Side-chain swaps in a minibinder for a DUF4178 protein

The target is a DUF4178 domain-containing protein from Nitrososphaerota, and this sequence may be just one domain of it: MVAVKRPEVARFYGYVVGLRVRALSDSIVYYVTLVDLAGNEVTVRTRVLPEWFRIGTPISGDLVKVAAGREVYLALREPQVYSGLKQPRVIRARNIRLEQVSGLGRWVIHGENVEGGPVSYPALSDTAVEHARRTLASGEAYLYIAETPSGSVVIAVQTAGQHTRYERVEKFLKWIENDER

The site spans target strands that include V21 and I28, loops around F53, and a helical stretch from A160 to I176. All structures and binding outcomes here are computed, not measured.

The binder is a 73-residue helical miniprotein that starts as: MDFDDDDFFDDDLVDEIFKFFGDNPDAKELIYLILKLLSSEDDEEFDEEIPEFKNDLREYKTKVREILKVLMF

Here is the predicted structure of the unmutated complex.
């Protein structure tokens, strides 16, 4: 009997928050940044990018180390939209500011919710801080808010232009789907 | 061609799209048209221009989908 040996795995639950595209000679690979609710970031490599891999998507799967020649990378096996986490709330905010909390090395994102007044949320990870830095010049942002046991946090941020692009890409993808009929 | 509007496109994102999906002149033209469409001045212009991709979709549908998936970020 051939036993099915699974690789050493860790179960992942969290959010999709970033993407980098890279070339390995003539092949395209994607590096997807994921963050768990504790703020730990992991980067996984894949050659296939499902359409549901979007900023803010709750995701689960098995993190696996893969050896490829001289390199080792992480992969996410059997990725799924994870129903155990809520979709993040998206709020439009102005007057974005970043504050570094002394002694903790953590960042807080401040702004004014256009519908509800001042807001302040910790950034869950460095990715959210990096996203928010791009909004400082305009001061306008779309904040992706997730709930953790410690409270509400920002997992990702879009500029106004990025949000418009996102909406247009989504519409374009829907148009392509309808044309396939 | 320069789509370095930091508010709309990340500089790295545009560079990566052209580098990895623009492997020939036709592919580069296709990418340019997609970026121009996404950068339309308003939503009315955007909505009117989508159907004009019909011929390009017939030949490049898979590549267009992959580019759009990257541009979700």
């Amino acid at each position: 009997m051939v036993a099915v040996k699974r690789p050493e795995v860790a179960r992942f639950y969290g959010y999709v928050v970033g993407l980098r595209v890279r070339a390995l000679s003539d092949s395209i690979v994607y590096y997807v940044t994921l963050v768990d609710l504790a703020g730990n970031e992991v980067t996984v490599r894949t050659r296939v990018l499902p359409e549901w891999f979007r900023i803010g998507t709750p995701i689960s799967g098995d993190l696996v180390k893969v050896a490829a020649g001289r390199e080792v990378y992480l992969a996410l096996r059997e990725p799924q939209v994870y129903s155990g986490l809520k979709q993040p709330r998206v709020i439009r905010a102005r007057n974005i500011r970043l504050e570094q909390v002394s002694g903790l090395g953590r960042w807080v994102i401040h702004g004014e919710n256009v519908e509800g007044g001042p807001v302040s949320y910790p950034a869950l990870s460095d990715t959210a801080v990096e996203h928010a830095r791009r909004t400082l010049a305009s001061g306008e942002a779309y904040l992706y808010i997730a709930e953790t046991p410690s409270g509400s946090v920002v997992i990702a941020v879009q500029t106004a232009g990025q949000h418009t692009r996102y909406e247009r890409v989504e519409k374009f993808l829907k148009w392509i789907e309808n044309d396939e009929r | 061609m320069d789509f370095d509007d930091d508010d709309f496109f990340d500089d790295d994102l545009v560079d990566e799209i052209f580098k990895f999906f623009g492997d020939n002149p036709d592919a580069k033209e296709l990418i340019y048209l997609i970026l121009k469409l996404l950068s339309s001045e308003d939503d009315e212009e955007f909505d009117e221009e989508i159907p004009e991709f019909k011929n390009d979709l017939r030949e490049y549908k898979t590549k267009v989908r992959e580019i759009l998936k990257v541009l979700m970020f």

Every swap is in the binder, and each variant is built on and compared with the best design so far.

Problem: Would dropping the variant with F9A and D42F mean missing a better predicted binder?

Solution: No, predicted binding declines sharply. Both positions are in loops, where F9 lies against target R165 and D42 grazes target R168. The variant has no reliable modelled placement. Losing an aromatic ring beside one arginine or an acid near the other could matter, but the effects cannot be separated.

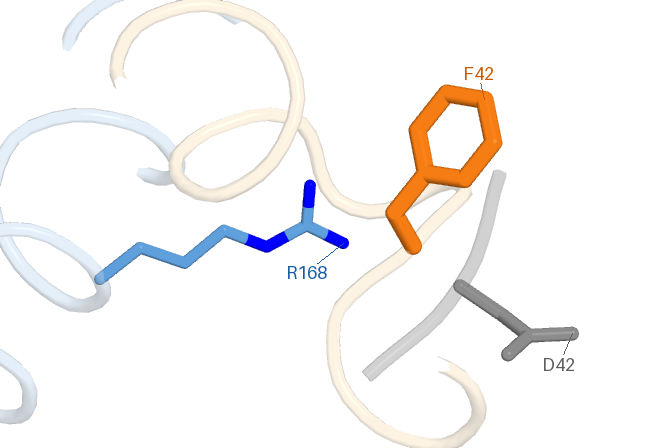
D42F near target R168, with the variant laid onto the earlier pose; the old side chain is gray, the new one orange and the target blue. In every panel, a dashed line is a polar contact in that particular model; the text goes by what most predictions agree on, which may be fewer bonds.

Problem: Is L13A harmful or helpful?

Solution: Neither, apparently; predicted binding is about the same. In helix 1, L13 only brushes target R165, and alanine only brushes target V21. The leucine seems to contribute little, and the starting design stays.

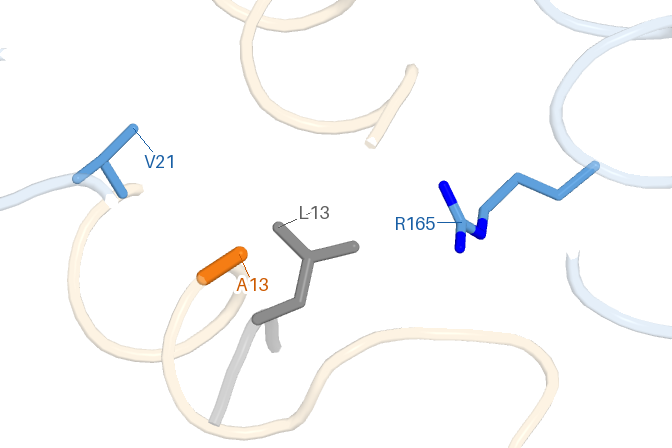
L13A with target V21 and R165.

Problem: Could you say whether D7N with F20L is favourable for binding?

Solution: No, the pair is predicted to be strongly unfavourable. Loop residue D7 hydrogen-bonds to the backbone of target G161, while asparagine makes only glancing contacts nearby. In helix 1, leucine keeps F20's contact with target I28 and adds target D26 and S27. Binder E66 also loses its hydrogen bond to target Y30. The lost bonds may explain the decline, though neither swap is isolated.

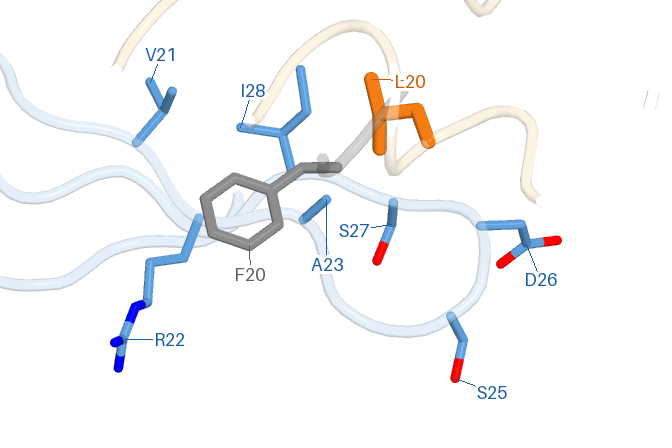
F20L with target V21 to A23 and S25 to I28.

Problem: Would leaving out M72R mean missing a better predicted binder?

Solution: No, it is predicted to bind about the same. M72, in helix 3, rests against target R54, Y166 and V169. Arginine keeps the latter two contacts, reaches target L173 and forms a salt bridge with target E170. Its long stem can plausibly stand in for methionine, but the charge pair brings no net gain.

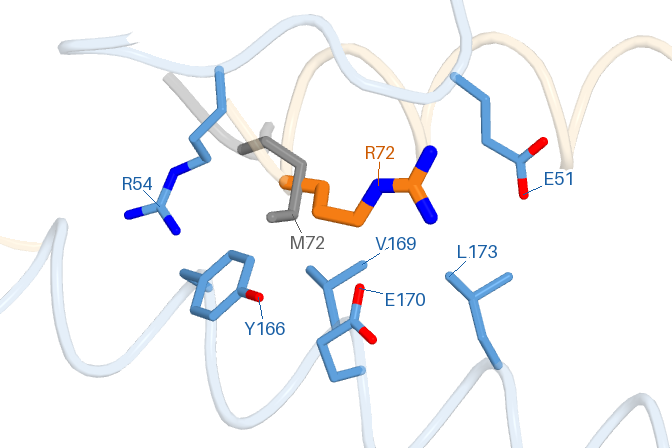
M72R with target R54, Y166, V169, E170 and L173.

Problem: Does K61N harm or help?

Solution: Neither, according to the prediction. K61, in helix 3, lies along target I176 and E180, whereas the shorter asparagine just grazes target I176. The lysine's contacts therefore appear dispensable.

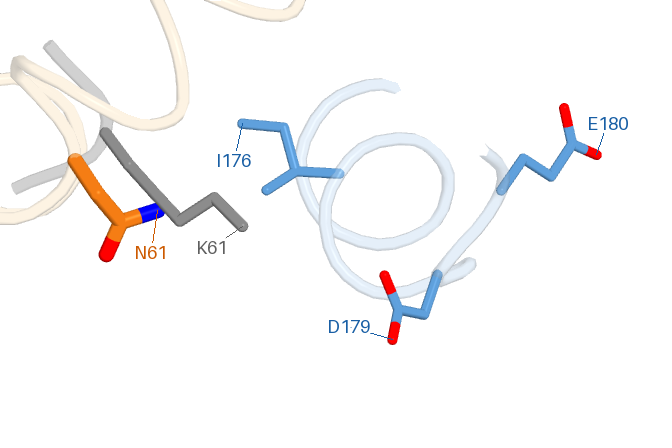
K61N with target I176, D179 and E180.

Problem: Is F21D a favourable change?

Solution: No, predicted binding is far worse. F21, in helix 1, has no consistent target contact in this design, yet with aspartate the binder finds no dependable pose. The contacts do not explain this. Perhaps the ring supports the binder's own fold, which a small, charged side chain would do poorly.

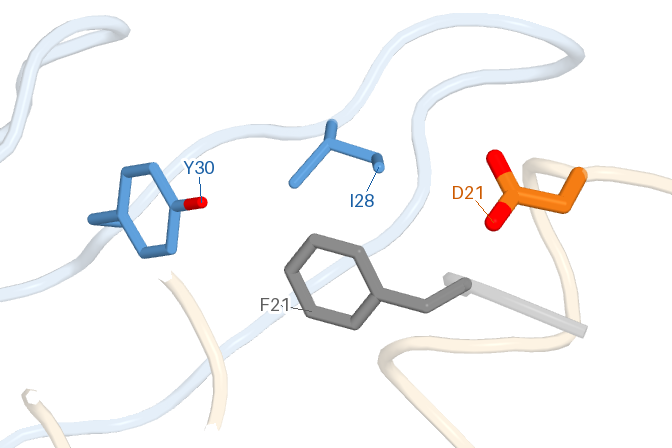
F21D near target I28 and Y30, with the variant laid onto the earlier pose.

Problem: If S40G with K61P is dropped, is a better predicted binder lost?

Solution: No, modelled binding falls steeply. The backbone of loop residue S40 hydrogen-bonds to target R168, a bond that glycine loses. Proline at 61 gives up the contacts with target I176 and E180. Since asparagine is tolerated there, likelier causes are proline distorting helix 3, glycine loosening the loop, or both.

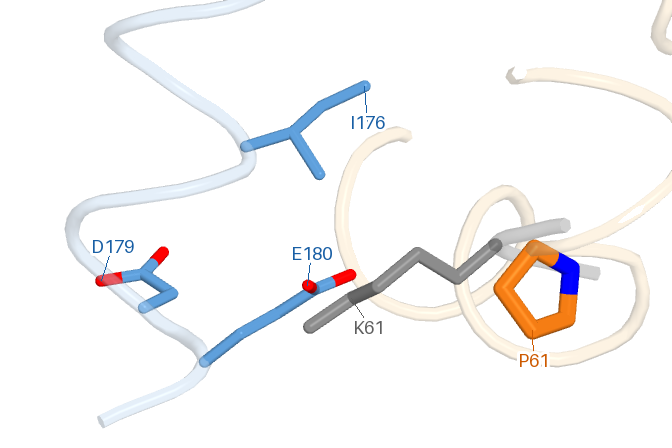
K61P with target I176, D179 and E180.

Problem: Is F73N harmful or helpful?

Solution: Harmful, apparently, as predicted binding weakens. The terminal F73 nestles among target V16, G18, L19, F53, R54 and I55. Asparagine adds a hydrogen bond to the backbone of target I55 but loses target V16, G18 and R54. This largely hydrophobic pocket seems better served by a large ring than by a small polar group.

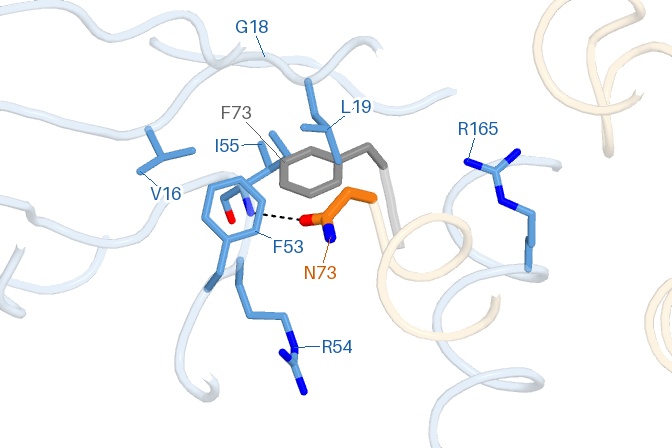
F73N with target V16, G18, L19, F53, R54 and I55.

Problem: Would you call L13E favourable for binding?

Solution: Yes, it is predicted to be favourable, and the variant becomes the best design so far. Where leucine skims target R165, glutamate lightly touches target L19, R20 and V21, and binder F73 gains a backbone hydrogen bond to target R165. These contacts hardly settle the cause. Because alanine changes little, the benefit may come from placing negative charge near the target's arginines.

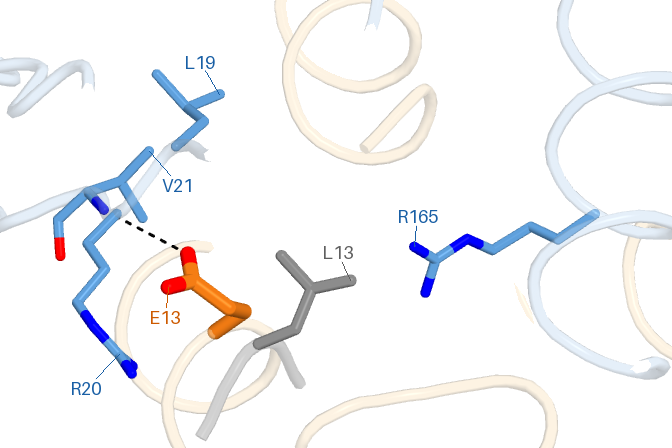
L13E with target L19, R20, V21 and R165.

Problem: Would discarding D43P with F53L mean missing a better predicted binder?

Solution: No, computed binding declines. Both sit in helix 3. D43 forms a salt bridge with target R168, which proline cannot make, and binder D42 also loses its backbone hydrogen bond to that arginine. Leucine keeps binder F53's contact with target F172 and adds target W175. The weaker hold on target R168 is a plausible cause, though the lost ring may also count.

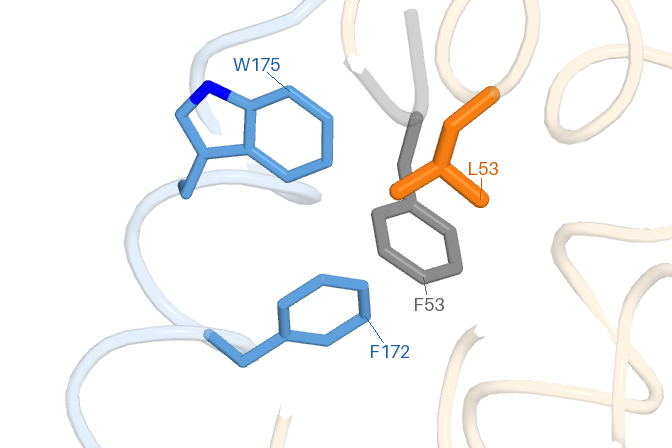
F53L with target F172 and W175.

Problem: Do K54G and L68T together harm or help?

Solution: They apparently harm, with a large predicted loss. In helix 3, L68 sits against target V169, F172 and L173, while the smaller, more polar threonine keeps only target V169. Position 54 barely reaches the target as either lysine or glycine, but glycine tends to destabilize helices. Poorer hydrophobic packing and a looser helix could each contribute.

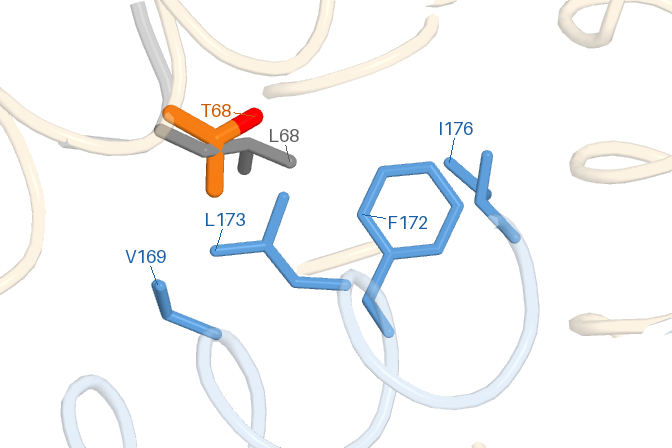
L68T with target V169, F172, L173 and I176.

Problem: Is F8N with K19I favourable?

Solution: No, it is predicted to be highly unfavourable. Loop residue F8 lies over target G161 and T164, with a backbone hydrogen bond to target R165, and K19 in helix 1 meets target A23. The variant cannot be placed with confidence. Losing the ring may unseat the loop, but K19I could share the responsibility.

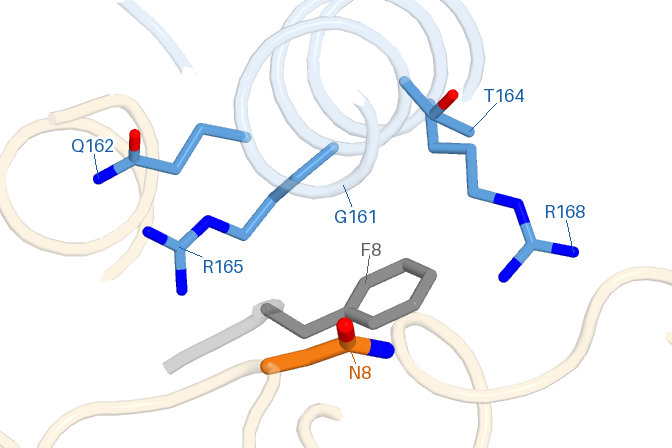
F8N with target G161, Q162, T164, R165 and R168.

Problem: Now that the design carries L13E, would skipping M72R mean missing a better predicted binder?

Solution: No, this time predicted binding declines. Arginine keeps methionine's contacts with target Y166 and V169, loses target R54, and forms salt bridges with target E51 and E170. Meanwhile binder F73 loses contact with target F53, and binder F21 with target I28. Disturbed packing may offset the charge pairs; in neither background do those pairs bring improvement.

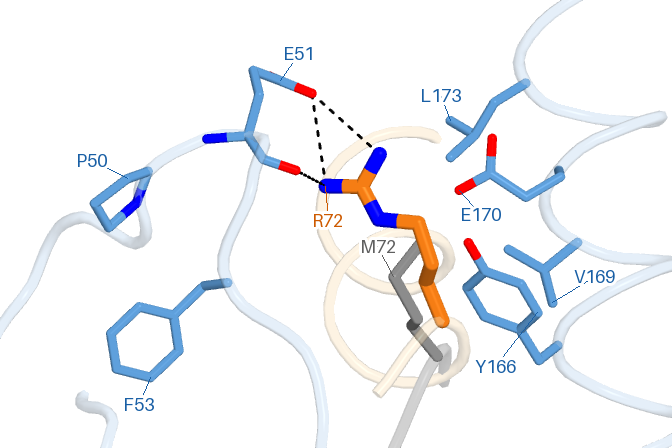
M72R with target E51, F53, Y166, V169, E170 and L173.

Problem: Is F20V with R65I harmful or helpful?

Solution: Helpful, apparently; predicted binding improves, and both swaps join L13E in the best design so far. F20 touches target S27 and I28, while valine meets target V21, R22, A23 and I28. Binder E16 gains salt bridges with target R20 and R22, suggesting that the smaller side chain lets helix 1 settle against the strand. In helix 3, isoleucine gives up R65's salt bridge with target E180, keeps target I176 and adds target L173, nonpolar neighbours that should suit it. Neither swap can be credited alone.

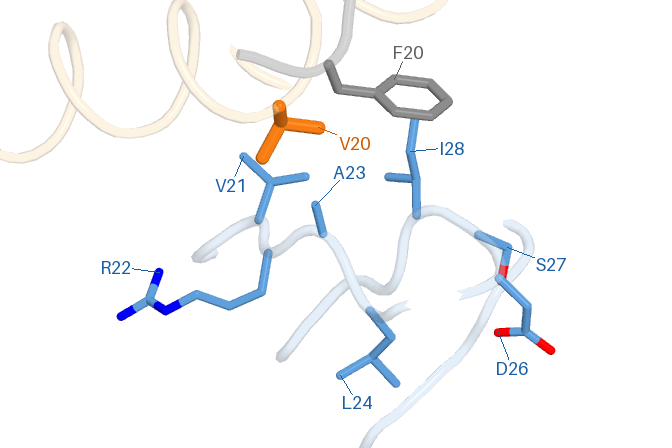
F20V with target V21, R22, A23, S27 and I28.

Problem: Could you say whether F8L with D23K is favourable?

Solution: No, the prediction is unfavourable. Leucine preserves F8's contacts with target G161, T164 and R165, but neighbouring binder D7 loses its hydrogen bonds to target T159, G161 and Q162. Loop position 23 has no lasting target contact before or after. Leucine may shift the loop around D7, although the charge reversal at 23 cannot be excluded.

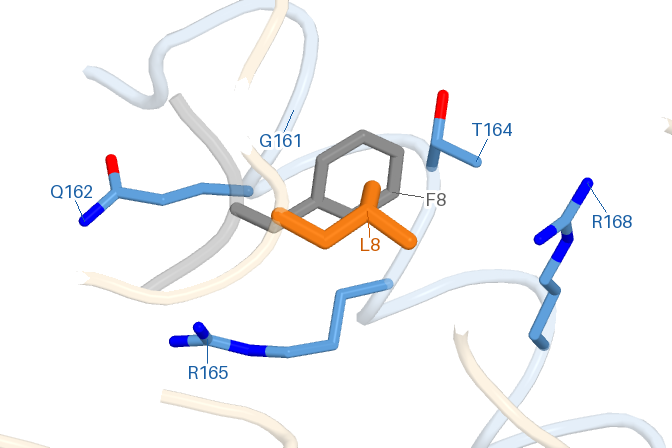
F8L with target G161, Q162, T164, R165 and R168.

Problem: Would setting aside L30V with F73N mean missing a better predicted binder?

Solution: No, predicted binding drops a long way. Position 30, in helix 2, stays clear of the target with either residue. Of the pocket that F73 fills, asparagine holds only target L19 and I55. This agrees with the loss from F73N alone, while the steeper fall could reflect L30V or the changed background.

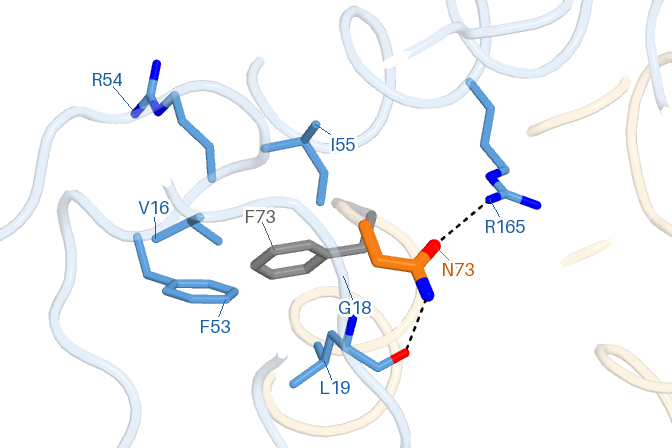
F73N with target V16, G18, L19, F53, R54 and I55.

The overall best design carries L13E, F20V and R65I. It is predicted to bind far better than the start, with a confidently modelled interface: MDFDDDDFFDDDEVDEIFKVFGDNPDAKELIYLILKLLSSEDDEEFDEEIPEFKNDLREYKTKVIEILKVLMF

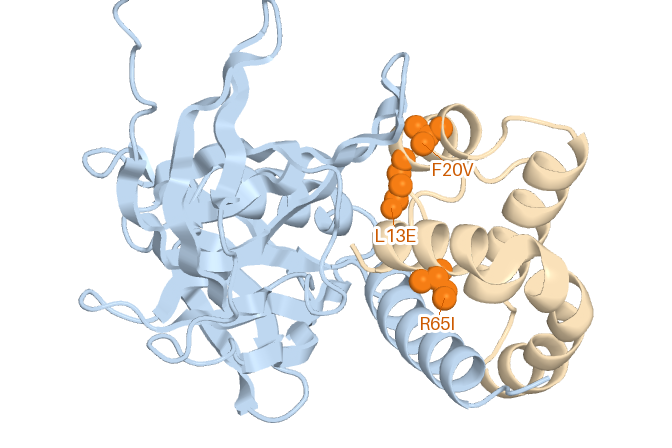
The whole final complex, with the target pale blue, the binder pale orange and the side chains that differ from the start as orange spheres.

The predictions favor a binder that covers this target's hydrophobic patches and sets acids beside its arginines. The clearest preferences, from single swaps, are phenylalanine at 73 for the pocket around target L19 and F53, phenylalanine over aspartate at 21, and glutamate at 13. In the final model, F21 touches target V21 and I28, and E13 pairs with target R165. Methionine at 72 does as well as arginine or better, while position 61 tolerates asparagine.

Paired swaps, less decisively, favor nonpolar I65 and L68 against the target helix around L173, compact V20 against the strands, and D7, F8 and F9 beside target G161 to R165. Binder E16 and D43 supply salt bridges to target R20, R22 and R168. The predictions argue against small polar replacements for the hydrophobic anchors, proline or glycine in helix 3, and assuming that an extra salt bridge improves binding.